# Designing a minibinder against an archaeal hydrogenase maturation protease

The target is a hydrogenase maturation protease from Archaea.

Target sequence: MRIGIIGPGKLKKKEEIKKVAEILSKLDVEIVMTPDKKSTSEFFAKEYLEFGGQKVFIVVPLEDKEFGYSWVNLELGENINCISWRNQPERLNEECDVLISLGYSVGGLIEIGYSKWFKKKPVYILEEFVDSKLPEELEESLDLIYLKIDDLEDRLKDEK

Starting binder sequence: SDRELRYFREANHAFMYEFFEANDDGDDDDEEGIKMAIEFLKGAFKEMKRIAEEEERERRRRR

Predicted starting complex, target first:
Amino acid sequence: MRIGIIGPGKLKKKEEIKKVAEILSKLDVEIVMTPDKKSTSEFFAKEYLEFGGQKVFIVVPLEDKEFGYSWVNLELGENINCISWRNQPERLNEECDVLISLGYSVGGLIEIGYSKWFKKKPVYILEEFVDSKLPEELEESLDLIYLKIDDLEDRLKDEK
Amino acid sequence: SDRELRYFREANHAFMYEFFEANDDGDDDDEEGIKMAIEFLKGAFKEMKRIAEEEERERRRRR
Repeated sequence: MRIGIIGPGKLKKKEEIKKVAEILSKLDVEIVMTPDKKSTSEFFAKEYLEFGGQKVFIVVPLEDKEFGYSWVNLELGENINCISWRNQPERLNEECDVLISLGYSVGGLIEIGYSKWFKKKPVYILEEFVDSKLPEELEESLDLIYLKIDDLEDRLKDEK
Repeated sequence: SDRELRYFREANHAFMYEFFEANDDGDDDDEEGIKMAIEFLKGAFKEMKRIAEEEERERRRRR
């Protein structure tokens, strides 16, 4: 199973991130993400690997001429070239079976929106990282699952 | 449907291009930006519902 990790550009809630990373590092799962330098995602990936996590894949727009890719930490895993920033959220969805959100961000919300076309995959929104649920209008089209970090392992075992 | 996905791609590209252009520092987690993204998704999904309804009417006419 491959898990798409999404989160904000700022690094917040380090202890909660470490807890998620440790949980996922012990499961038979691989990670896919775009780890912005100094971000929540970058910190998660480093902790996941430090805890013995199996594999990180990096979706990165290596041919993008509008905004580039210098903001991505390419060293954390195997690169998946999505060509341009326009393709990034769709390619992330293509490469994973579920999404896990470590907090809301503009880019992450677009990635959640795309999940509709990729088998309406489960989007796990971890309650420790957000102040509120997304509007109910979105639940008609998306599979949004709000849960505590402590329930994550058991819920992921049910996805098999 | 294919029409819905094409609409969402085009709408997303326009929204994100304007967001990136307006936010030079790359900060994508401030409250105003998040609110704008949520409103974008609500509007886009409403329009995609309208597209799906039109596609259903077209199928019924073709039977």

All structures and outcomes here are computed predictions, not experimental measurements.

1. Would N12K and D28Q be a step backward for the starting binder? Prediction: no, a step forward. Binder residue 12 trades a hydrogen bond to target Y114 for packing against I110 and Y114. In the binder's loop, Q28 keeps the backbone hydrogen bond with target V106 and bonds to the backbone of G107 instead of G9. Either longer side chain may fit better. Both carry forward into the baseline, the best design so far.

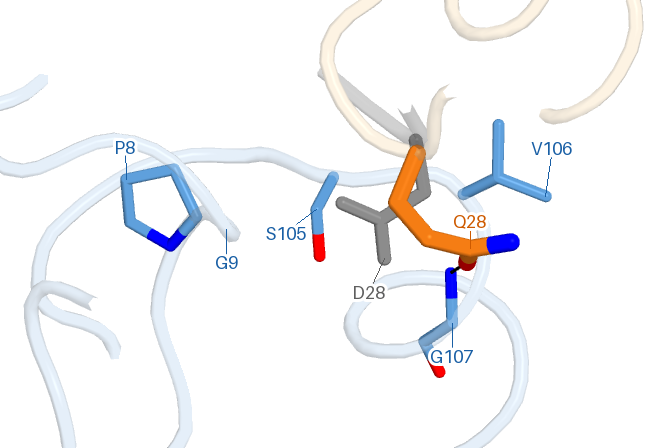
Binder change D28Q, with the old side chain gray and the new one orange, near target G9, V106 and G107 in blue. Here and below, any dashes link polar atoms that lie close in one sampled model; a bond that most other predictions lack is treated as absent in the text.

2. Do L5M and A37F reduce the binder's affinity for the target? Prediction: yes, they reduce it. M5 touches target W117 and F118, as leucine does. F37 extends its packing to target I110, but binder F15 and F40 lose that residue, and F15 also loses V106. The large ring may displace its own neighbors. The baseline stays.

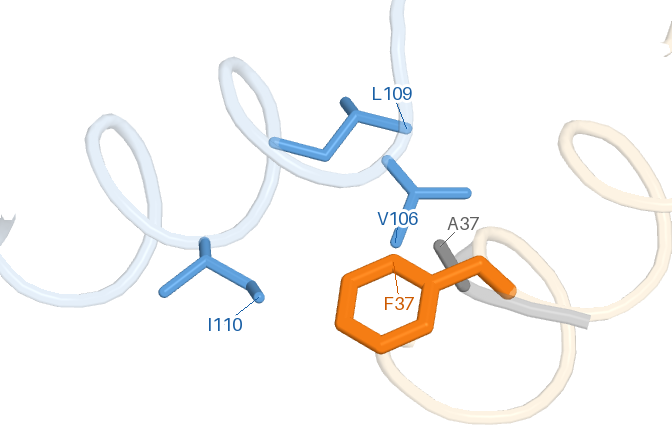
Binder change A37F beside target V106, L109 and I110.

3. If we swap in H13E, E31P and K49R, does the binder hold onto the target any differently? Prediction: yes, it holds on better. Where histidine only rests against target R86, E13 adds a salt bridge. Position 31 has no lasting target contact before or after, and R49 preserves the bridge to target E140. The new charge pair is the likeliest explanation, though it is not isolated. All three changes join the baseline.

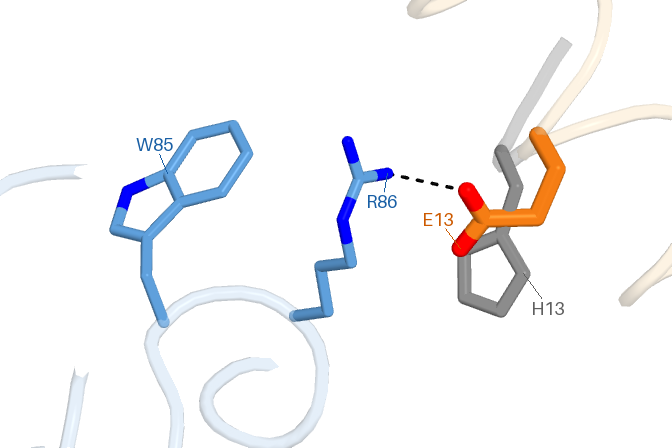
Binder change H13E beside target W85 and R86.

4. Do S1Y and L5D make the binder–target association less stable? Prediction: yes, it becomes less stable. Position 1 only grazes target W117 either way. L5 lies against target Y114, W117 and F118, whereas D5 hardly reaches W117, and binder E4 loses its bridge to target K116. A short, charged side chain probably suits this aromatic patch poorly. Neither change is kept.

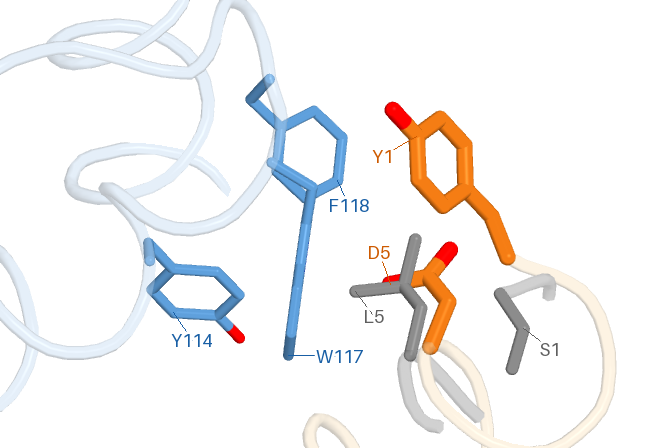
Binder changes L5D and S1Y with target Y114, W117 and F118.

5. What is the expected binding outcome of S1E and D29N? Prediction: probably unchanged binding. E1 gives up a marginal contact with target W117. N29 loses its packing against target P8 but, like aspartate, hydrogen-bonds to the backbone of G9 and K10. This suggests that those bonds matter more than the negative charge. The baseline stands.

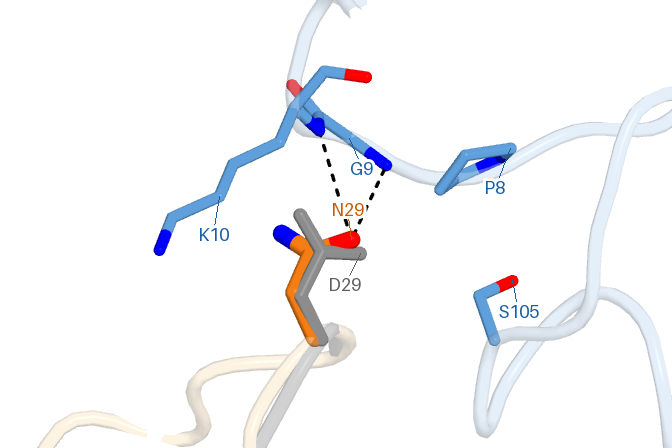
Binder change D29N near target P8, G9 and K10.

6. Would E13F, Q28E and R49K be a step backward for this binder? Prediction: yes, binding worsens. F13 still leans on target R86 but cannot form a salt bridge. E28 retains the bonds to the target backbone at V106 and G107, and K49 still pairs with target E140. The missing charge at position 13 is therefore the most plausible cause. The changes are dropped.

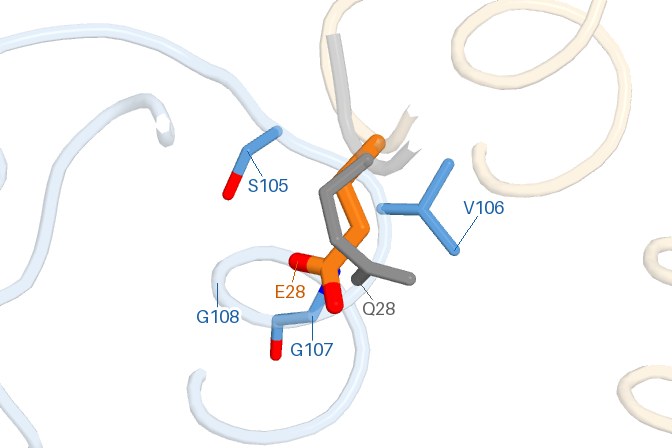
Binder change Q28E alongside target S105, V106, G107 and G108.

7. Do F15Y, Q28E and F45I reduce the binder's affinity? Prediction: yes, they reduce it greatly. Y15 keeps target I110 but loses V106, I45 no longer reaches target G113, and E28 preserves the loop's bonds. An added hydroxyl may sit badly on the nonpolar patch, or branched isoleucine may fit poorly, but this design cannot separate the two. The baseline is unchanged.

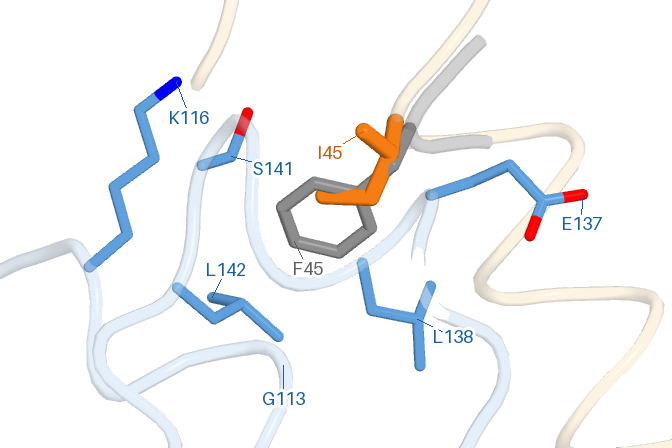
Binder change F45I among target G113, L138, S141 and L142.

8. If we swap in F8M and R9S, does the binder hold on any differently? Prediction: yes, it loses much of its hold. M8 still meets target Y114 and W117 but loses G113. Short, neutral S9 gives up the salt bridge to target E90 and only brushes Y114. Losing the flat ring, the charge pair or both could account for the drop. F8 and R9 remain.

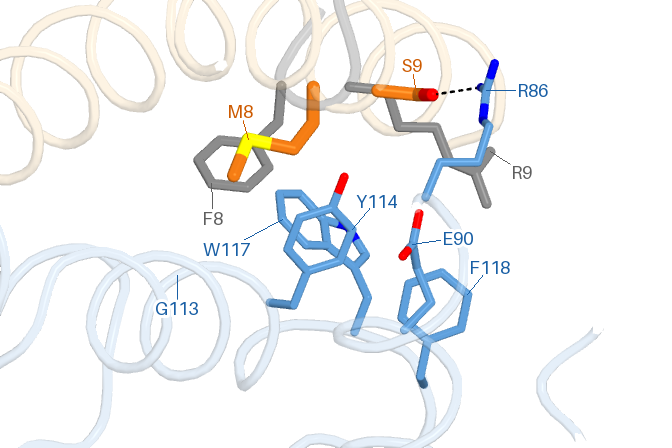
Binder changes F8M and R9S facing target E90, G113, Y114 and W117.

9. Do R9K, K46R and M48Y make the association less stable? Prediction: yes, stability falls. K9 keeps the bridge to target E90, R46 turns a contact with target E137 into a bridge, and Y48 rests on target W117 as methionine does. Binder E4 loses its bridge to target K116, but the contacts offer no clear explanation overall. None of the changes carries forward.

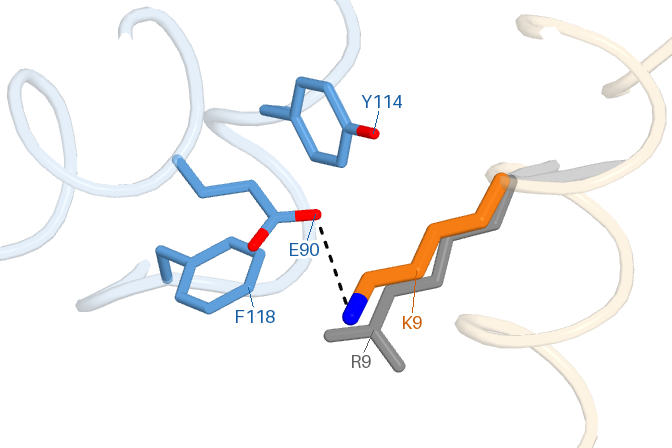
Binder change R9K near target E90, Y114 and F118.

10. What is the expected binding outcome of E13K and F15Y? Prediction: probably much diminished binding. K13 puts a positive charge near target R86, forfeiting the salt bridge and nearly all contact. Y15 again loses target V106, as in design 7. Both the charge reversal and the added hydroxyl plausibly contribute, and the baseline keeps E13 and F15.

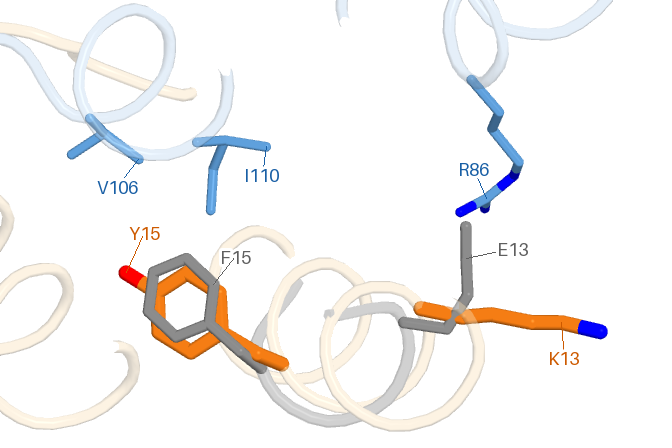
Binder changes F15Y and E13K with target R86, V106 and I110.

11. Would F19W and L41Y be a step backward? Prediction: yes, binding worsens sharply. W19 keeps the contact with target V106. Y41 adds target I110 to leucine's partners, L109 and L138, but binder F15 loses I110 and binder A37 loses V106 and L109. The extra bulk may wedge the surfaces apart, so that one residue gains contact at its neighbors' expense. The baseline stays.

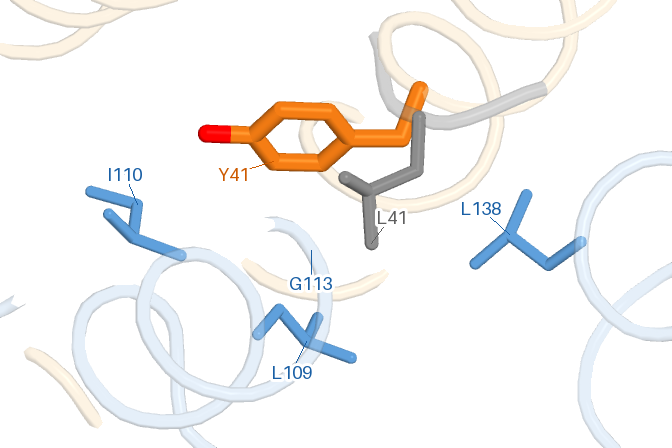
Binder change L41Y among target L109, I110 and L138.

12. Do I34T and F45L reduce the binder's affinity? Prediction: yes, by a large margin. The smaller, more polar T34 keeps target S105 but exchanges Y104 for L109. L45 retains target S141 and L142 while losing G113 and L138. Poorer nonpolar coverage at either spot on the binder's second helix could be responsible. Both changes are discarded.

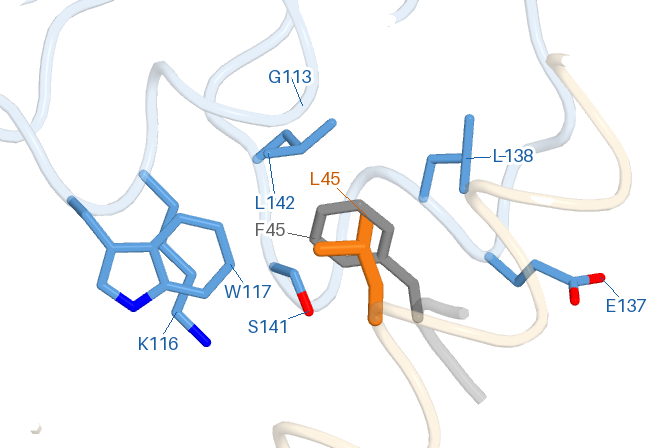
Binder change F45L near target G113, L138, S141 and L142.

13. If we swap in Q28E and F45E, does the binder hold on any differently? Prediction: not really, about the same as before. E28 keeps the loop's bonds to the target backbone. E45 abandons the ring's packing but gains a salt bridge to target K116 and a hydrogen bond to S141, despite the like charge of target E140 nearby. These polar contacts may supply compensation that isoleucine and leucine cannot. The baseline stands.

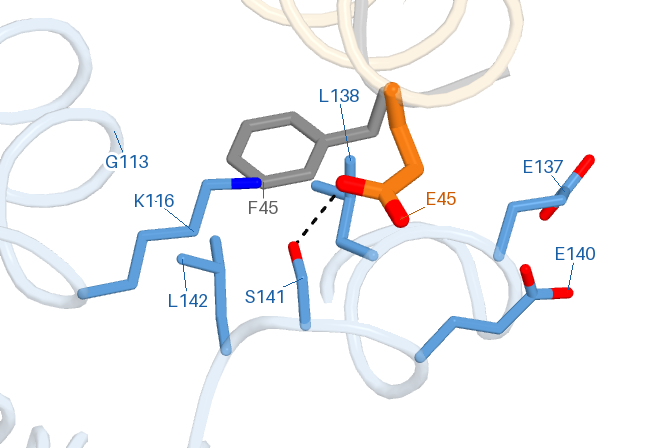
Binder change F45E with target K116, L138, E140 and S141.

14. Do L5E, A37N and L41M make the association less stable? Prediction: yes, far less stable. E5 loses target Y114, and M41 loses target L109. N37 gains a hydrogen bond to the backbone of target V106, yet binder F15 comes away from V106 and I110. The new bond apparently cannot repay the disturbed nonpolar packing. Nothing carries forward.

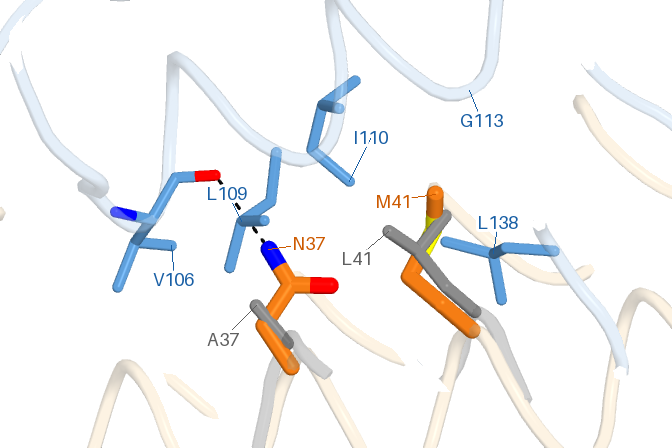
Binder changes L41M and A37N beside target V106, L109, I110 and L138.

15. What is the expected binding outcome of I38V and L41Y? Prediction: probably greatly diminished binding. The shorter V38 keeps target P135 but loses L109 and L134. Y41 again reaches target I110, while binder F15 and A37 lose the same contacts as in design 11. The repetition points to crowding by tyrosine, although V38 may add to the loss. The baseline is retained.

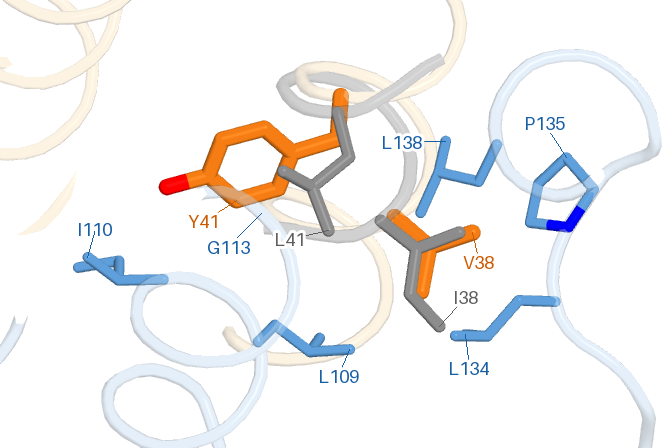
Binder changes L41Y and I38V with target L109, I110, L134, P135 and L138.

16. Would K12A and K42R be a step backward? Prediction: yes, binding worsens. R42 keeps target P135 and E137 and adds a salt bridge to the latter. A12 still touches target I110 but not Y114, and binder F15 loses target V106 and I110. Lysine's long chain at position 12 may provide packing worth more than the added bridge. Both lysines stay.

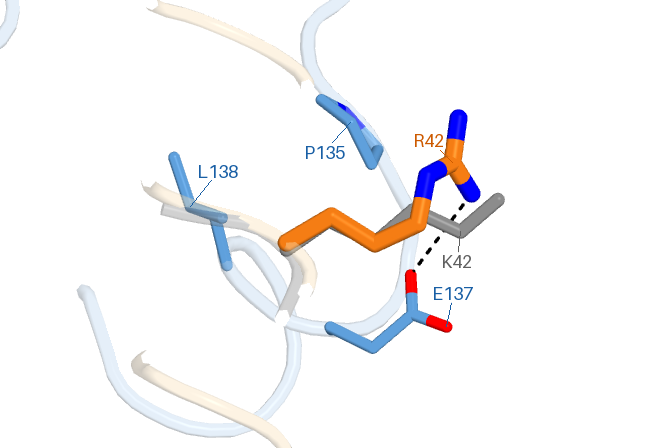
Binder change K42R near target P135, E137 and L138.

17. Do F15K, Q28R and L41F reduce the binder's affinity? Prediction: yes, severely. K15 leaves the nonpolar patch at target V106 and I110. R28 loses the bonds to the target backbone, and neighboring binder D29 lets go of target K10. F41 trades target L138 for I110. With both loop bonding and central packing disrupted, no single change can take the blame. All are dropped.

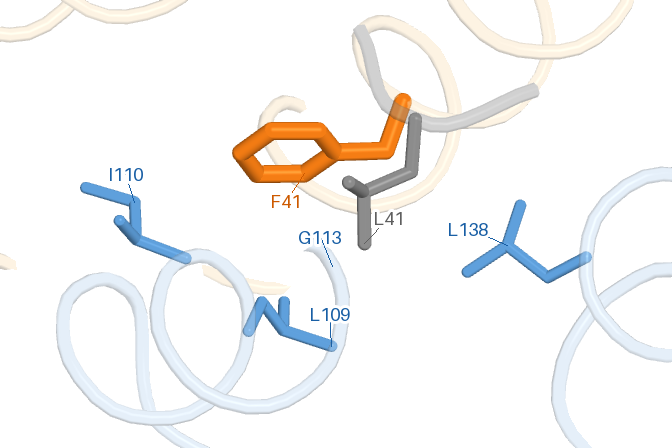
Binder change L41F among target L109, I110, G113 and L138.

18. If we swap in K12Y and F19L, does the binder hold on any differently? Prediction: yes, its hold weakens. Y12 keeps target I110 and Y114 and adds W85, R86 and P89. L19 still touches target V106, but binder F15 no longer does. Looser packing around V106 may outweigh the gains, though the contacts do not settle this. Neither change is adopted.

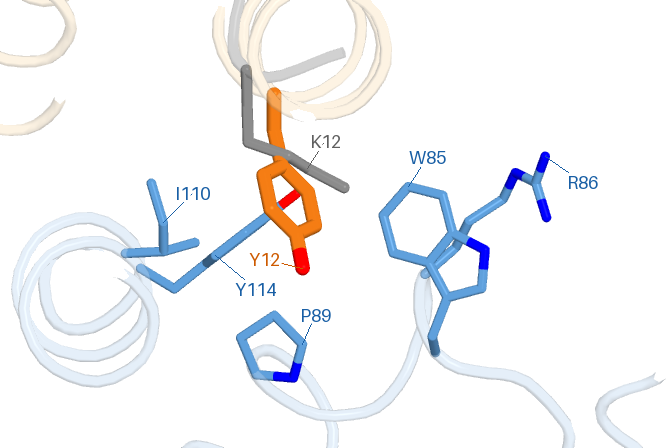
Binder change K12Y with target W85, R86, P89, I110 and Y114.

The best design overall is design 3, which carries N12K, H13E, D28Q, E31P and K49R. It is predicted to bind far better than the starting binder, and its interface is modelled with confidence.

Final binder sequence: SDRELRYFREAKEAFMYEFFEANDDGDQDDPEGIKMAIEFLKGAFKEMRRIAEEEERERRRRR

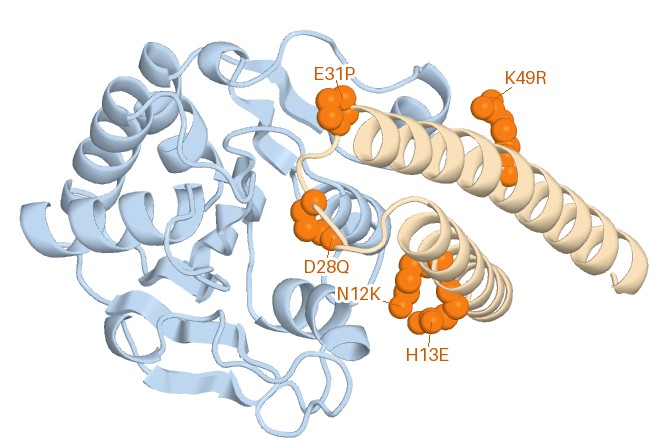
The whole final complex, with the target pale blue, the binder pale orange and the side chains that differ from the start as orange spheres.

For this target, the predictions favor a closely fitted nonpolar center. Binder F15, F19, A37, I38 and L41 cover target V106, L109, I110 and the nearby L134, P135 and L138, with binder I34 against target Y104. Phenylalanine at 15, a small residue at 37 and leucine at 41 fare best. Binder L5 and F8 supply nonpolar surface for the aromatic patch around target Y114 and W117.

Around that center, the predictions favor an acid at binder position 13 for target R86, arginine at 9 for target E90, and lysine at 12 lying against I110 and Y114. Loop positions 28 and 29 suit side chains that hydrogen-bond to the target backbone: glutamine or glutamate at 28, aspartate or asparagine at 29. Position 45 appears to accept either phenylalanine for packing or glutamate for polar contacts.

The predictions disfavor designs with aromatic bulk at 37 or 41, acids at 5, tyrosine or lysine at 15, leucine or isoleucine at 45, or loss of the acid at 13. Because the changes come in groups, each preference is an inference, but together they advise against gaining a contact at the cost of a neighbor's packing.